The binder covers a groove-and-ridge surface on a nucleotidyl transferase AbiEii/AbiGii toxin family protein from Xanthomonas. The middle of that surface is a short strand whose side chains alternate between acidic, polar and greasy. Helices on either side add leucines, a histidine and a generous mix of acids and arginines, and an acidic stretch lies at one edge. It is a surface with a few hydrophobic footholds set among many charges.

Every structure and every effect on binding described here is a plausible estimate from a structure prediction model; nothing was measured.

The target sequence, which may be one domain of the protein, is: IDYSYLESIPQIEEVSLGADGVLRVYALPTLVAEKIRSLLQQPLRNRHRRQDILDLQHLLINRLELYNASCQKTVVEDIIIKCHDRGVPVDQGSFDQPEIHDRALADYATMADEIEGELPDFEKAFAMVRDYFRGLPWS

The starting binder, a 76-residue minibinder, is: NPPPPYLIYGFDYYDGELTLYKNVDYPGEMSPETRREIRRDFRDIYDRFKDEEDIDEDAVDEALREFRIKVLELLR

Computed backbone of the complex, before any changes:
Amino acid sequence: IDYSYLESIPQIEEVSLGADGVLRVYALPTLVAEKIRSLLQQPLRNRHRRQDILDLQHLLINRLELYNASCQKTVVEDIIIKCHDRGVPVDQGSFDQPEIHDRALADYATMADEIEGELPDFEKAFAMVRDYFRGLPWS
Amino acid sequence: NPPPPYLIYGFDYYDGELTLYKNVDYPGEMSPETRREIRRDFRDIYDRFKDEEDIDEDAVDEALREFRIKVLELLR
């Protein structure tokens, strides 16, 4: 009984489910790093990860701890590790590549079915993610 | 005036291991029955894909998309 009785009942529920079958609290910096890695991997995997832009924009607006220096250090370290493990080149300018933008834009309008309320403007959401990425402590 | 509910989902498939994750941002109270249904549905998706040697990532994405839509209906 590692998950259902030990979880608090918060306004926000952050869980992952992996190989051991146990629901675990998923660390916020890890979630952010996973979605960024997925976006940067789009060309190598021939994928379109529009949902990751939407989700990252939501997190960046609502989770102020993502702007804490210690959190940002963890985020960039996780991005580097995850990208290296998968053969994805990564540096401070990686979101400037047009293909990262263009693949995430593809069919973005379909995300309207996956939220309550108004779908954020793609270019504003993408710029928010790109600017956050650029501002991480890359050195 | 609370914000609308929002569900974040995702997965990673690396070195033969599938990890699913979700984050539900729900400002109100969620009934125990609704919480159990959401967790059961999430586990069912994992169980469907966990033992496949060559996971169809598009199928995982579609299942998670359908899951997100259902959760928003449950929280309405």
């Amino acid at each position: 009984i590692d998950y259902s009785y030990l979880e608090s009942i918060p306004q926000i529920e952050e869980v992952s489910l992996g190989a051991d079958g146990v629901l675990r609290v998923y660390a916020l910096p890890t979630l952010v790093a996973e979605k960024i890695r997925s976006l940067l991997q789009q060309p190598l995997r021939n994928r379109h990860r529009r949902q990751d832009i939407l989700d990252l924009q939501h997190l960046l607006i609502n989770r102020l701890e993502l702007y804490n220096a210690s959190c940002q250090k963890t985020v960039v370290e996780d991005i580097i590790i995850k990208c290296h493990d998968r053969g994805v080149p990564v540096d401070q300018g990686s979101f400037d590549q047009p293909e990262i933008h263009d693949r995430a834009l593809a069919d973005y309008a379909t995300m309207a079915d996956e939220i309550e309320g108004e779908l954020p403007d793609f270019e504003k959401a993408f710029a928010m993610v790109r600017d956050y990425f650029r501002g991480l402590p890359w050195s | 005036n609370p914000p609308p509910p929002y569900l974040i989902y995702g997965f990673d498939y690396y070195d033969g291991e599938l990890t699913l994750y979700k984050n539900v941002d729900y400002p109100g109270e969620m009934s125990p029955e609704t919480r159990r249904e959401i967790r059961r549905d999430f586990r069912d998706i994992y169980d469907r894909f966990k033992d496949e040697e060559d996971i169809d990532e598009d199928a995982v994405d579609e299942a998670l998309r359908e899951f997100r839509i259902k959760v928003l209906e449950l929280l309405r």

The starting binder laid two strands and two helices against this surface. On its first strand, Tyr6 and Ile8 packed around target Leu54, Asp55 and Leu59, while Asp12 paired with target Arg37 and Arg86. On its second strand, Tyr21 sat on target Tyr26, Leu31 and Glu34, and Lys22 formed a salt bridge with target Glu13. The first helix brought Arg39 to the same Glu13 and Tyr46 to target Leu17. The second helix set acids against target Arg45 and Arg47, and arginines against target Glu114. This design was the first incumbent, and each round tried an edit on whichever design was then the best.

## Round 1: binder position 5

A change was made to the binder: histidine in place of Pro5. This residue lay in the N-terminal loop, where the proline packed against target Glu116.

The predicted outcome for binding was a plain decline, and the starting design stayed the incumbent. His5 was modelled with hydrogen bonds to Glu116, one of them from its backbone, so the local contact looked richer. The binder had shifted, however, and contacts elsewhere were lost, including Tyr6 on target Ile115 and the salt bridge between Arg65 and target Asp113. A polar contact gained at the edge probably did not repay those losses.

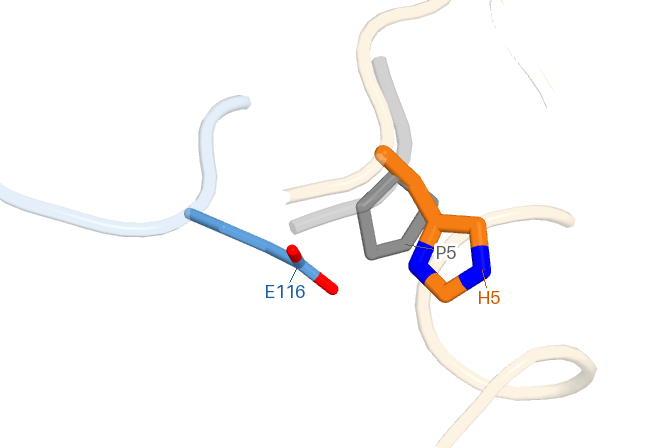
Close-up of histidine in place of binder Pro5, with target Glu116 drawn; here and in the other close-ups the old side chain is gray, the new one orange and the target's residues blue. Here and below, any dashes link polar atoms that lie close in one sampled model; the text counts only contacts that most of the models share.

## Round 2: binder position 26

The next edit was arginine in place of Tyr26, near the end of the second strand. The tyrosine side chain had no lasting contact with the target.

Binding-wise, the variant was predicted to be essentially unchanged, and it was not carried forward. Arg26 made only a faint contact with target Arg63. Two positive charges offer each other little, which fits the lack of any gain. The binder also moved a little, exchanging some contacts of Pro5 and Tyr6 for new ones along the second strand.

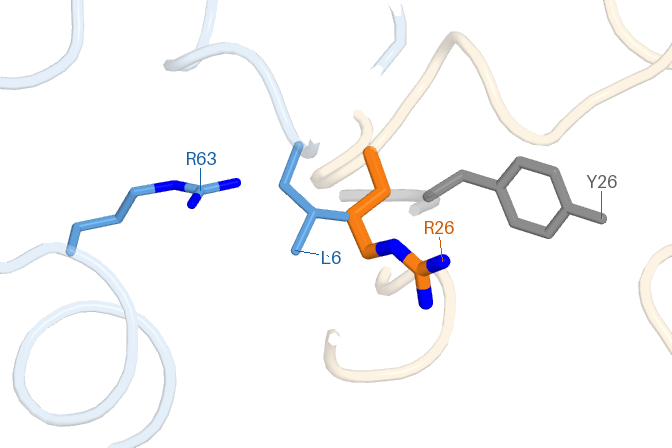
Close-up of arginine in place of binder Tyr26, with the old binder laid onto the new pose and target Leu6 and Arg63 drawn.

## Round 3: binder position 25

Tyrosine in place of Asp25 came next, one position earlier on the same strand. The aspartate had formed a hydrogen bond with target His58.

Applied to this binder, the edit was predicted to yield a plainly tighter binder of the target, and it became the new incumbent. Tyr25 packed on target Ile9, a greasy neighbor that an aspartate could not use well. The likely reason is that exchange of a charged side chain for a large aromatic one beside a hydrophobic residue. The whole binder also shifted, so the new ring may not account for all of the gain.

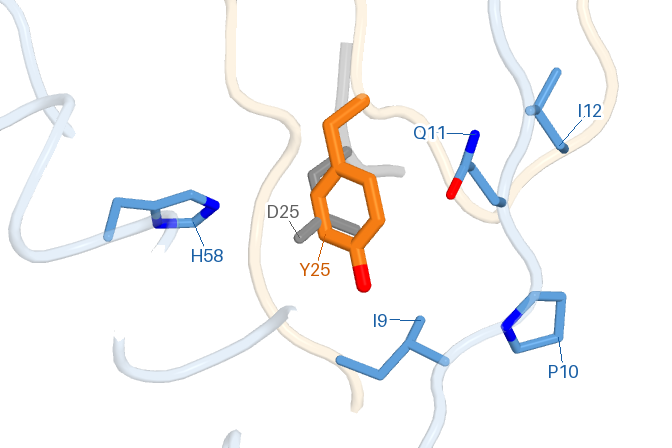
Close-up of tyrosine in place of binder Asp25, with target Ile9, Pro10, Gln11, Ile12 and His58 drawn.

## Round 4: binder position 58

With Tyr25 in place, the edit was phenylalanine in place of Asp58, on the second helix. The aspartate had held a salt bridge with target Arg47.

Introduced into the binder, phenylalanine gave a predicted affinity that was plainly compromised, so Asp58 stayed. Phe58 found no lasting partner on the target, and Tyr25 lost its packing on target Ile9. An uncharged ring cannot replace an acid opposite an arginine, and that is the probable cause.

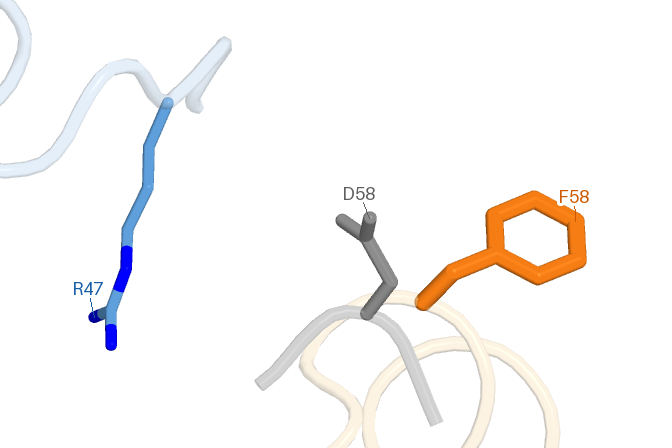
Close-up of phenylalanine in place of binder Asp58, with target Arg47 drawn.

## Round 5: binder position 21

This round put arginine in place of Tyr21, in the middle of the second strand. In the incumbent this tyrosine packed against target Arg24, Tyr26, Leu31, Glu34 and Lys35, one of the broadest contacts made by any single side chain.

The predicted status of the edit was affinity greatly diminished versus the incumbent, which was kept. The model did not settle on a reliable placement for the binder, so no new contacts can be described with confidence. The likeliest loss is the aromatic ring, whose broad packing an arginine did not replace.

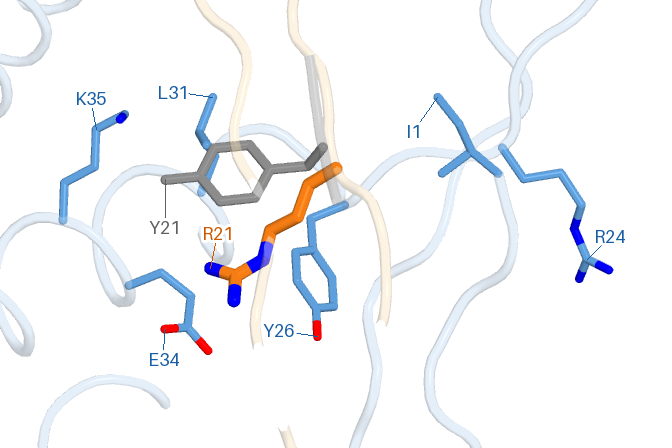
Close-up of arginine in place of binder Tyr21, with target Ile1, Arg24, Tyr26, Leu31, Glu34 and Lys35 drawn.

## Round 6: binder position 21 again

The same site was tested with phenylalanine in place of Tyr21, an edit that keeps the ring and removes only the hydroxyl. The tyrosine's contacts were those of the previous round.

Per the model, this edit probably lowers affinity for the target, by a plain margin but a smaller one than arginine did. Tyr21 remained in the incumbent. Phe21 still packed on target Leu31 and Glu34 but lost Arg24, Tyr26 and Lys35, and the binder shifted. The ring seems to supply much of what this site needs, with the polar hydroxyl perhaps helping among the charged neighbors.

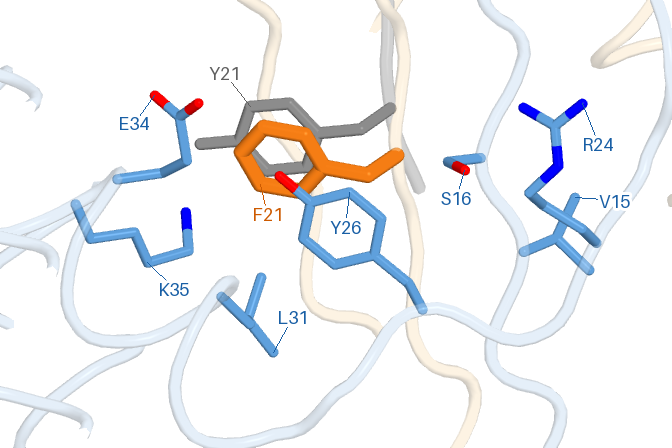
Close-up of phenylalanine in place of binder Tyr21, with target Val15, Ser16, Arg24, Tyr26, Leu31, Glu34 and Lys35 drawn.

## Round 7: a third edit at position 21

Here the change made to the binder was proline in place of Tyr21, against the same set of target contacts.

The expected outcome for binding was a large decline, and the incumbent held. Pro21 kept no lasting contact with the target. The binder moved, and neighboring contacts went too, among them Tyr6 on target His58 and Tyr9 on target Gln51. Proline has no aromatic ring and fits poorly within a strand, so either property could have contributed.

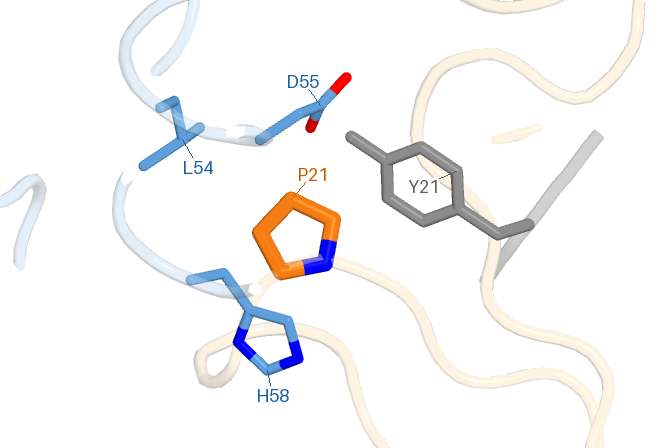
Close-up of proline in place of binder Tyr21, with the old binder laid onto the new pose and target Leu54, Asp55 and His58 drawn.

## Round 8: a fourth edit at position 21

Glutamate in place of Tyr21 followed. With target Arg24 and Lys35 both touching the tyrosine, an acid might seem a reasonable candidate here.

Binding-wise, the glutamate variant was predicted to be badly impaired, and it was set aside. As with arginine, the model gave no dependable placement, so its contacts cannot be read. Neither sign of charge made up for the missing aromatic ring, which remains the simplest explanation across all four edits at this site.

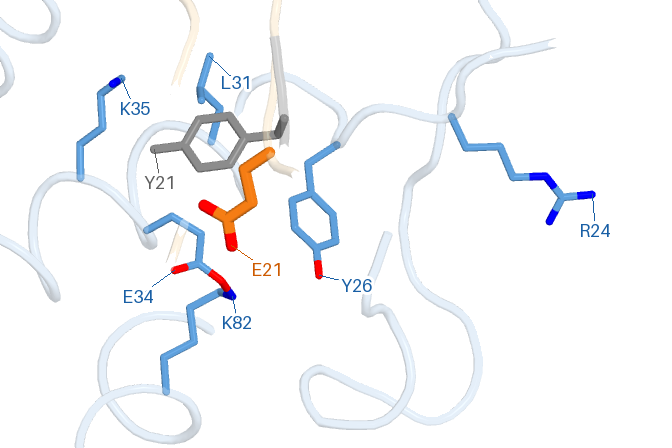
Close-up of glutamate in place of binder Tyr21, with target Arg24, Tyr26, Leu31, Glu34, Lys35 and Lys82 drawn.

## Round 9: binder position 39

Attention moved to the first helix, with leucine in place of Arg39. In the incumbent the arginine made only slight contact with target Glu14.

Applied to this binder, the edit was predicted to yield a much looser binder of the target, and Arg39 was retained. Leu39 did pack on target Leu17 and Leu23, so greasy contact was gained. At the same time the binder shifted, and Tyr9 lost both its backbone hydrogen bond to target Lys35 and its packing on Gln51. Removing a positive charge near the target's acidic strand may have cost more than the leucine returned.

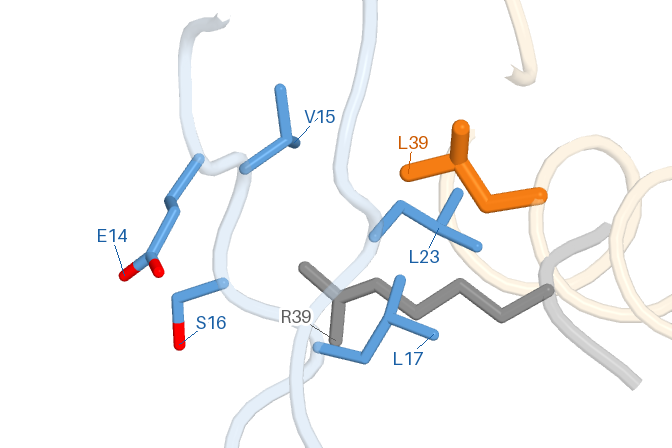
Close-up of leucine in place of binder Arg39, with target Glu14, Val15, Ser16, Leu17 and Leu23 drawn.

## Round 10: binder position 19

The edit was phenylalanine in place of Thr19, at the start of the second strand. The threonine packed on target Val22 and Arg24.

Introduced into the binder, phenylalanine gave a predicted affinity that was severely compromised, and the incumbent did not change. Phe19 made only passing contact with target Arg24 and Tyr26. The binder shifted, and the backbone hydrogen bond between neighboring Leu20 and target Val22 disappeared. The much larger side chain may simply have been too bulky for this spot.

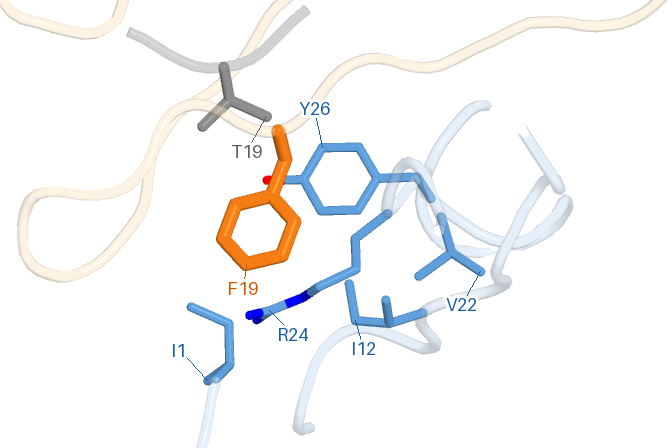
Close-up of phenylalanine in place of binder Thr19, with target Ile1, Ile12, Val22, Arg24 and Tyr26 drawn.

## Round 11: binder position 35

On the first helix again, leucine was tried in place of Arg35. The arginine lightly touched target Ile12 and Glu13.

The modelled status of this edit was affinity sharply diminished versus the incumbent, so Arg35 stayed. Leu35 had no lasting contact with the target. Some packing appeared elsewhere, such as Tyr6 on target Leu54, while the second strand lost its contacts with target Val22. Loss of a positive charge close to Glu13 is a likely contributor, though such light contacts do not fully explain so large a drop.

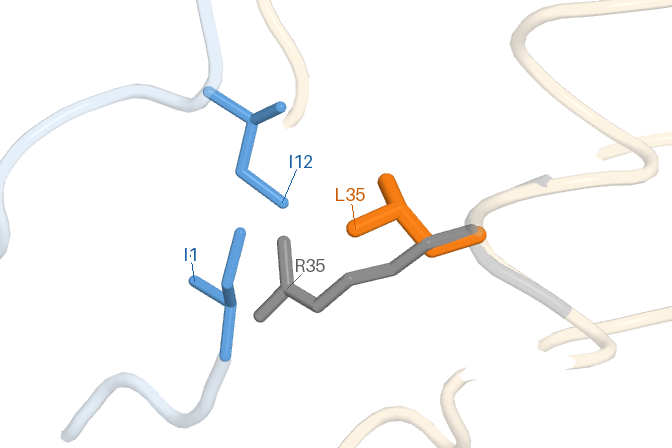
Close-up of leucine in place of binder Arg35, with the old binder laid onto the new pose and target Ile1 and Ile12 drawn.

## Round 12: binder position 11

Leucine in place of Phe11 altered the first strand. The phenylalanine only brushed target Glu34, Arg37 and Arg49.

Per the model, the edit probably lowers affinity for the target by a large margin, and it was not adopted. Leu11 kept just a slight contact with Glu34. Tyr6 gained interactions around target Leu54 and Asp55, while Tyr9 lost its packing on Gln51. The direct contacts were too weak to explain the result; the smaller, non-aromatic side chain may have disturbed the binder itself.

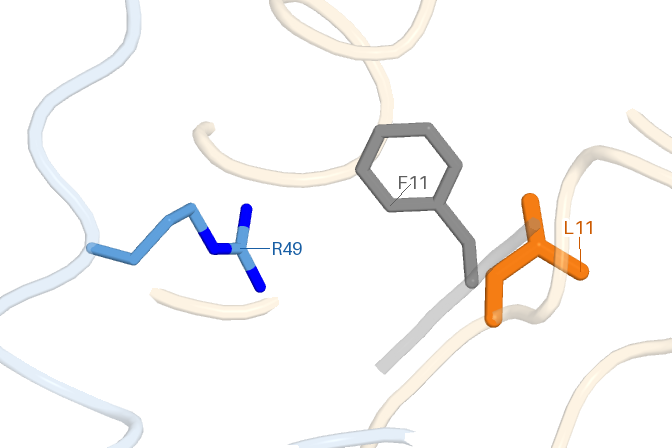
Close-up of leucine in place of binder Phe11, with target Arg49 drawn.

## Round 13: binder position 28

In the loop after the second strand, the change made was phenylalanine in place of Gly28. The glycine lay close to target Ile12 but scarcely made contact.

The predicted outcome for binding was a plain decline, and Gly28 was kept. Phe28 reached only lightly toward target Ser4. The binder shifted, and both Pro3 and Tyr25 lost their packing on target Ile9. A bulky ring where there had been no side chain probably forced that adjustment without earning a useful contact.

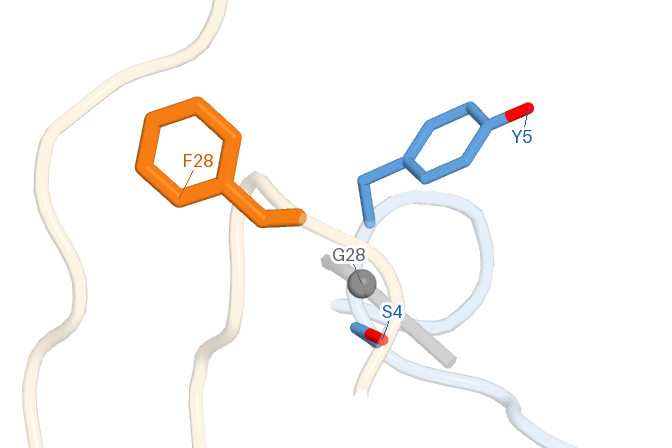
Close-up of phenylalanine in place of binder Gly28, with target Ser4 and Tyr5 drawn.

## Round 14: binder position 38

The next edit, histidine in place of Ile38, fell on a part of the first helix that had no lasting contact with the target.

Binding-wise, the variant was predicted to be heavily impaired, and the incumbent survived. His38 did not touch the target either. The binder nevertheless shifted, and Tyr6 lost its hydrogen bond to, and packing on, target Asp55. The direct contacts explain nothing here. Putting a polar side chain where a greasy one had been may have unsettled the binder's own packing.

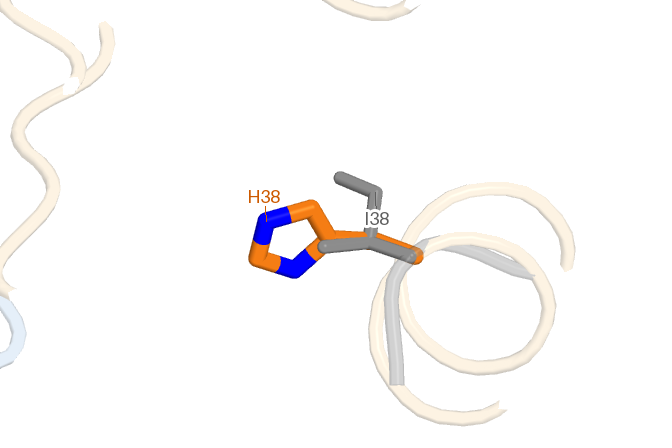
Close-up of histidine in place of binder Ile38, with the old binder laid onto the new pose and no target residue close enough to be drawn.

## Round 15: binder position 4

Back in the N-terminal loop, the edit was serine in place of Pro4. The proline packed on target Glu116.

Applied to this binder, serine was predicted to yield a binder equivalent to the incumbent, which was left as it was. Ser4 replaced the packing with a hydrogen bond to the same glutamate, and Pro3 lost its contact with target Ile9. A small polar side chain suits an acidic partner, so one modest contact may have substituted for another.

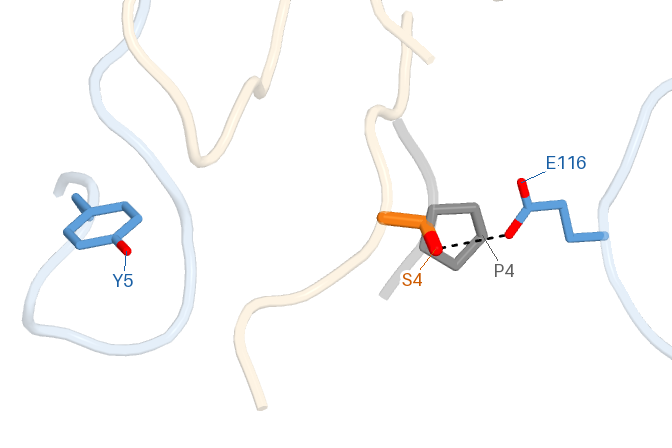
Close-up of serine in place of binder Pro4, with target Tyr5 and Glu116 drawn.

## Round 16: binder position 20

This edit was phenylalanine in place of Leu20, on the second strand. The leucine packed on target Leu23, and its backbone was hydrogen-bonded with the backbones of target Val22 and Arg24.

Introduced into the binder, phenylalanine gave a predicted affinity that was conserved, and the edit was not carried forward. Phe20 held none of those contacts steadily, and Tyr9 and Tyr25 also lost some packing. Arg76 gained contact with target Glu116. The listed contacts would suggest a loss, so they do not explain why the result was level.

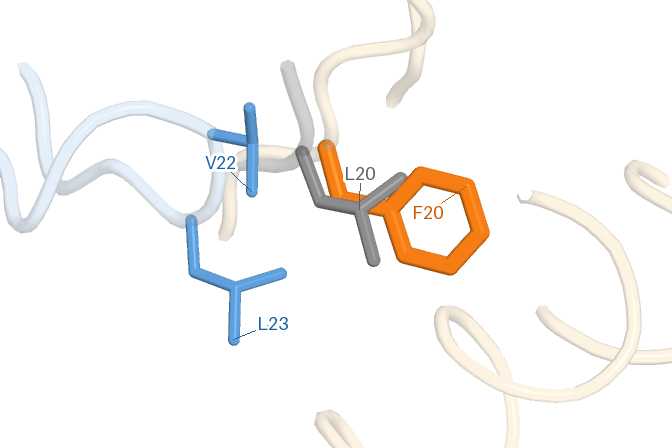
Close-up of phenylalanine in place of binder Leu20, with target Val22 and Leu23 drawn.

## Round 17: binder position 14

Alanine in place of Tyr14 trimmed a side chain near the end of the first strand. The tyrosine packed on target Asp85 and Arg86.

The predicted status was affinity plainly diminished versus the incumbent, and Tyr14 stayed. Ala14 had only a trace of contact with Arg86, and Pro3 and Tyr25 lost their packing on target Ile9. The small methyl group was probably too short to replace the tyrosine's broad contact.

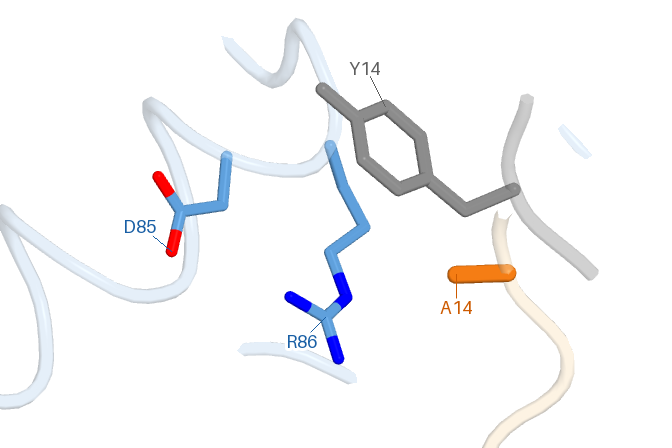
Close-up of alanine in place of binder Tyr14, with target Asp85 and Arg86 drawn.

## Round 18: binder position 22

The edit was tyrosine in place of Lys22, on the second strand beside Tyr21. In the starting design this lysine had bridged to target Glu13, but in the incumbent only its backbone was engaged, through hydrogen bonding with the backbone of target Arg24.

Per the model, the edit probably boosts affinity for the target, by a plain margin, and it became the new incumbent. Tyr22 packed on target Val15 and formed a backbone hydrogen bond with it. The strand had changed partners, with Leu20 now bonded to the backbone of target Leu17, and Tyr9 gained a hydrogen bond to target Gln51. An aromatic side chain suits a valine better than a lysine does, although the shift makes it hard to separate that effect from the new strand pairing.

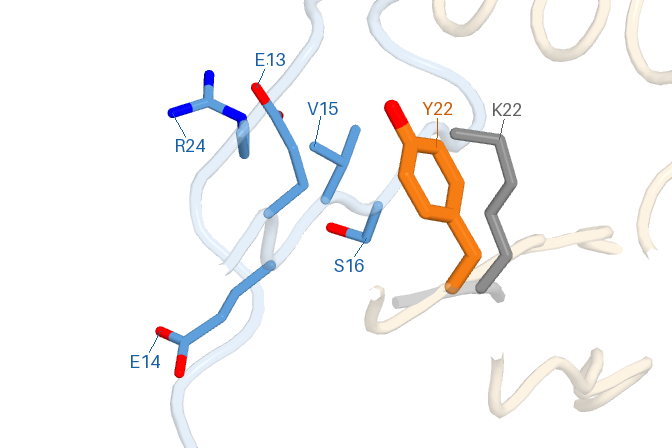
Close-up of tyrosine in place of binder Lys22, with target Glu13, Glu14, Val15, Ser16 and Arg24 drawn.

## Round 19: binder position 46

With Tyr22 in place, the change made to the binder was leucine in place of Tyr46, on the first helix. The tyrosine packed on target Leu17 and Gly18, and its side chain formed hydrogen bonds to the backbones of Gly18 and Ala19.

The predicted outcome for binding was a large decline, so Tyr46 was kept. Leu46 still packed on Leu17 but lost Gly18 and both hydrogen bonds, and Tyr25 lost its packing on target Pro10 and Asn62. Leucine is greasy but cannot hydrogen-bond through its side chain, which probably accounts for much of the loss.

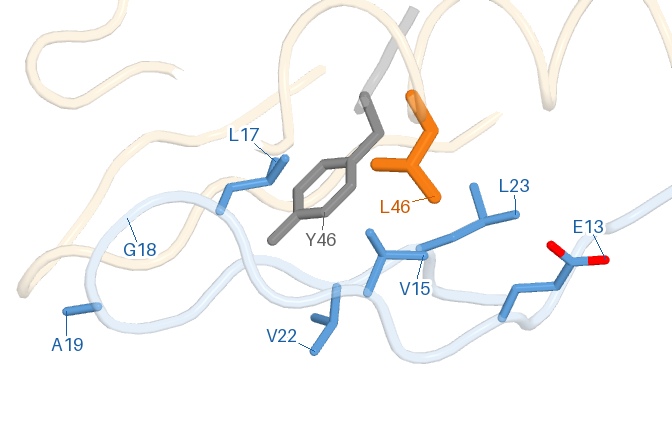
Close-up of leucine in place of binder Tyr46, with target Glu13, Val15, Leu17, Gly18, Ala19, Val22 and Leu23 drawn.

## The final design

The best design overall was the starting binder with two edits, tyrosine in place of Asp25 and tyrosine in place of Lys22. It was predicted to bind far better than the start, and the model was confident of its interface. Its sequence is: NPPPPYLIYGFDYYDGELTLYYNVYYPGEMSPETRREIRRDFRDIYDRFKDEEDIDEDAVDEALREFRIKVLELLR

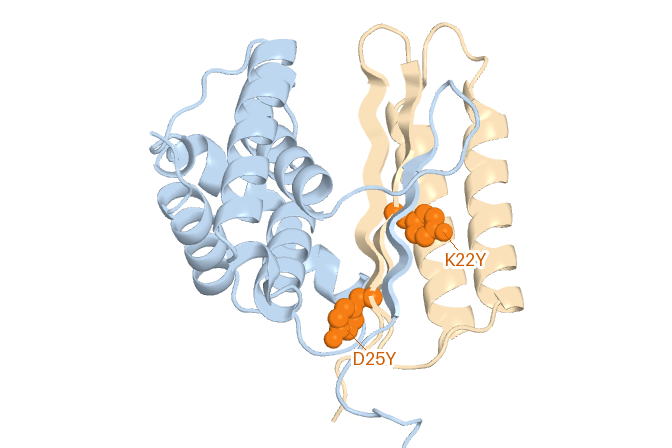
The whole final complex, with the target in pale blue, the binder in pale orange and the side chains that differ from the start shown as orange spheres.

## What this target wants from a binder

The predictions favor a second strand rich in tyrosine, lying along the target's central strand. Position 21 is the clearest case: it wants an aromatic side chain, tyrosine above phenylalanine, while arginine, glutamate and proline all fared much worse. Tyrosines at 22 and 25 were also favored. In the final model they rest on target Val15 and on target Pro10, His58 and Asn62, though the binder shifted with each edit, so the rings may not deserve all the credit.

On the first helix, position 46 favors a side chain that both packs and hydrogen-bonds, as tyrosine does beside target Leu17, Gly18 and Ala19. Positions 35 and 39 favor arginine over leucine; both arginines form salt bridges with target Glu13 in the final model. On the second helix, an acid at position 58 suits target Arg47, and a ring there does not. Tyrosine at 14 is worth keeping for its broad contact with target Asp85 and Arg86.

The predictions also warn against bulk at positions 19 and 28, and against altering Phe11 or Ile38, even though those two scarcely touch the target. Edits at 4, 20 and 26 were tolerated, each in the single form tried, while histidine at 5 was not. The broader lesson is that a new local contact is not enough: leucine at 39 and histidine at 5 both gained one, yet both were predicted to weaken binding.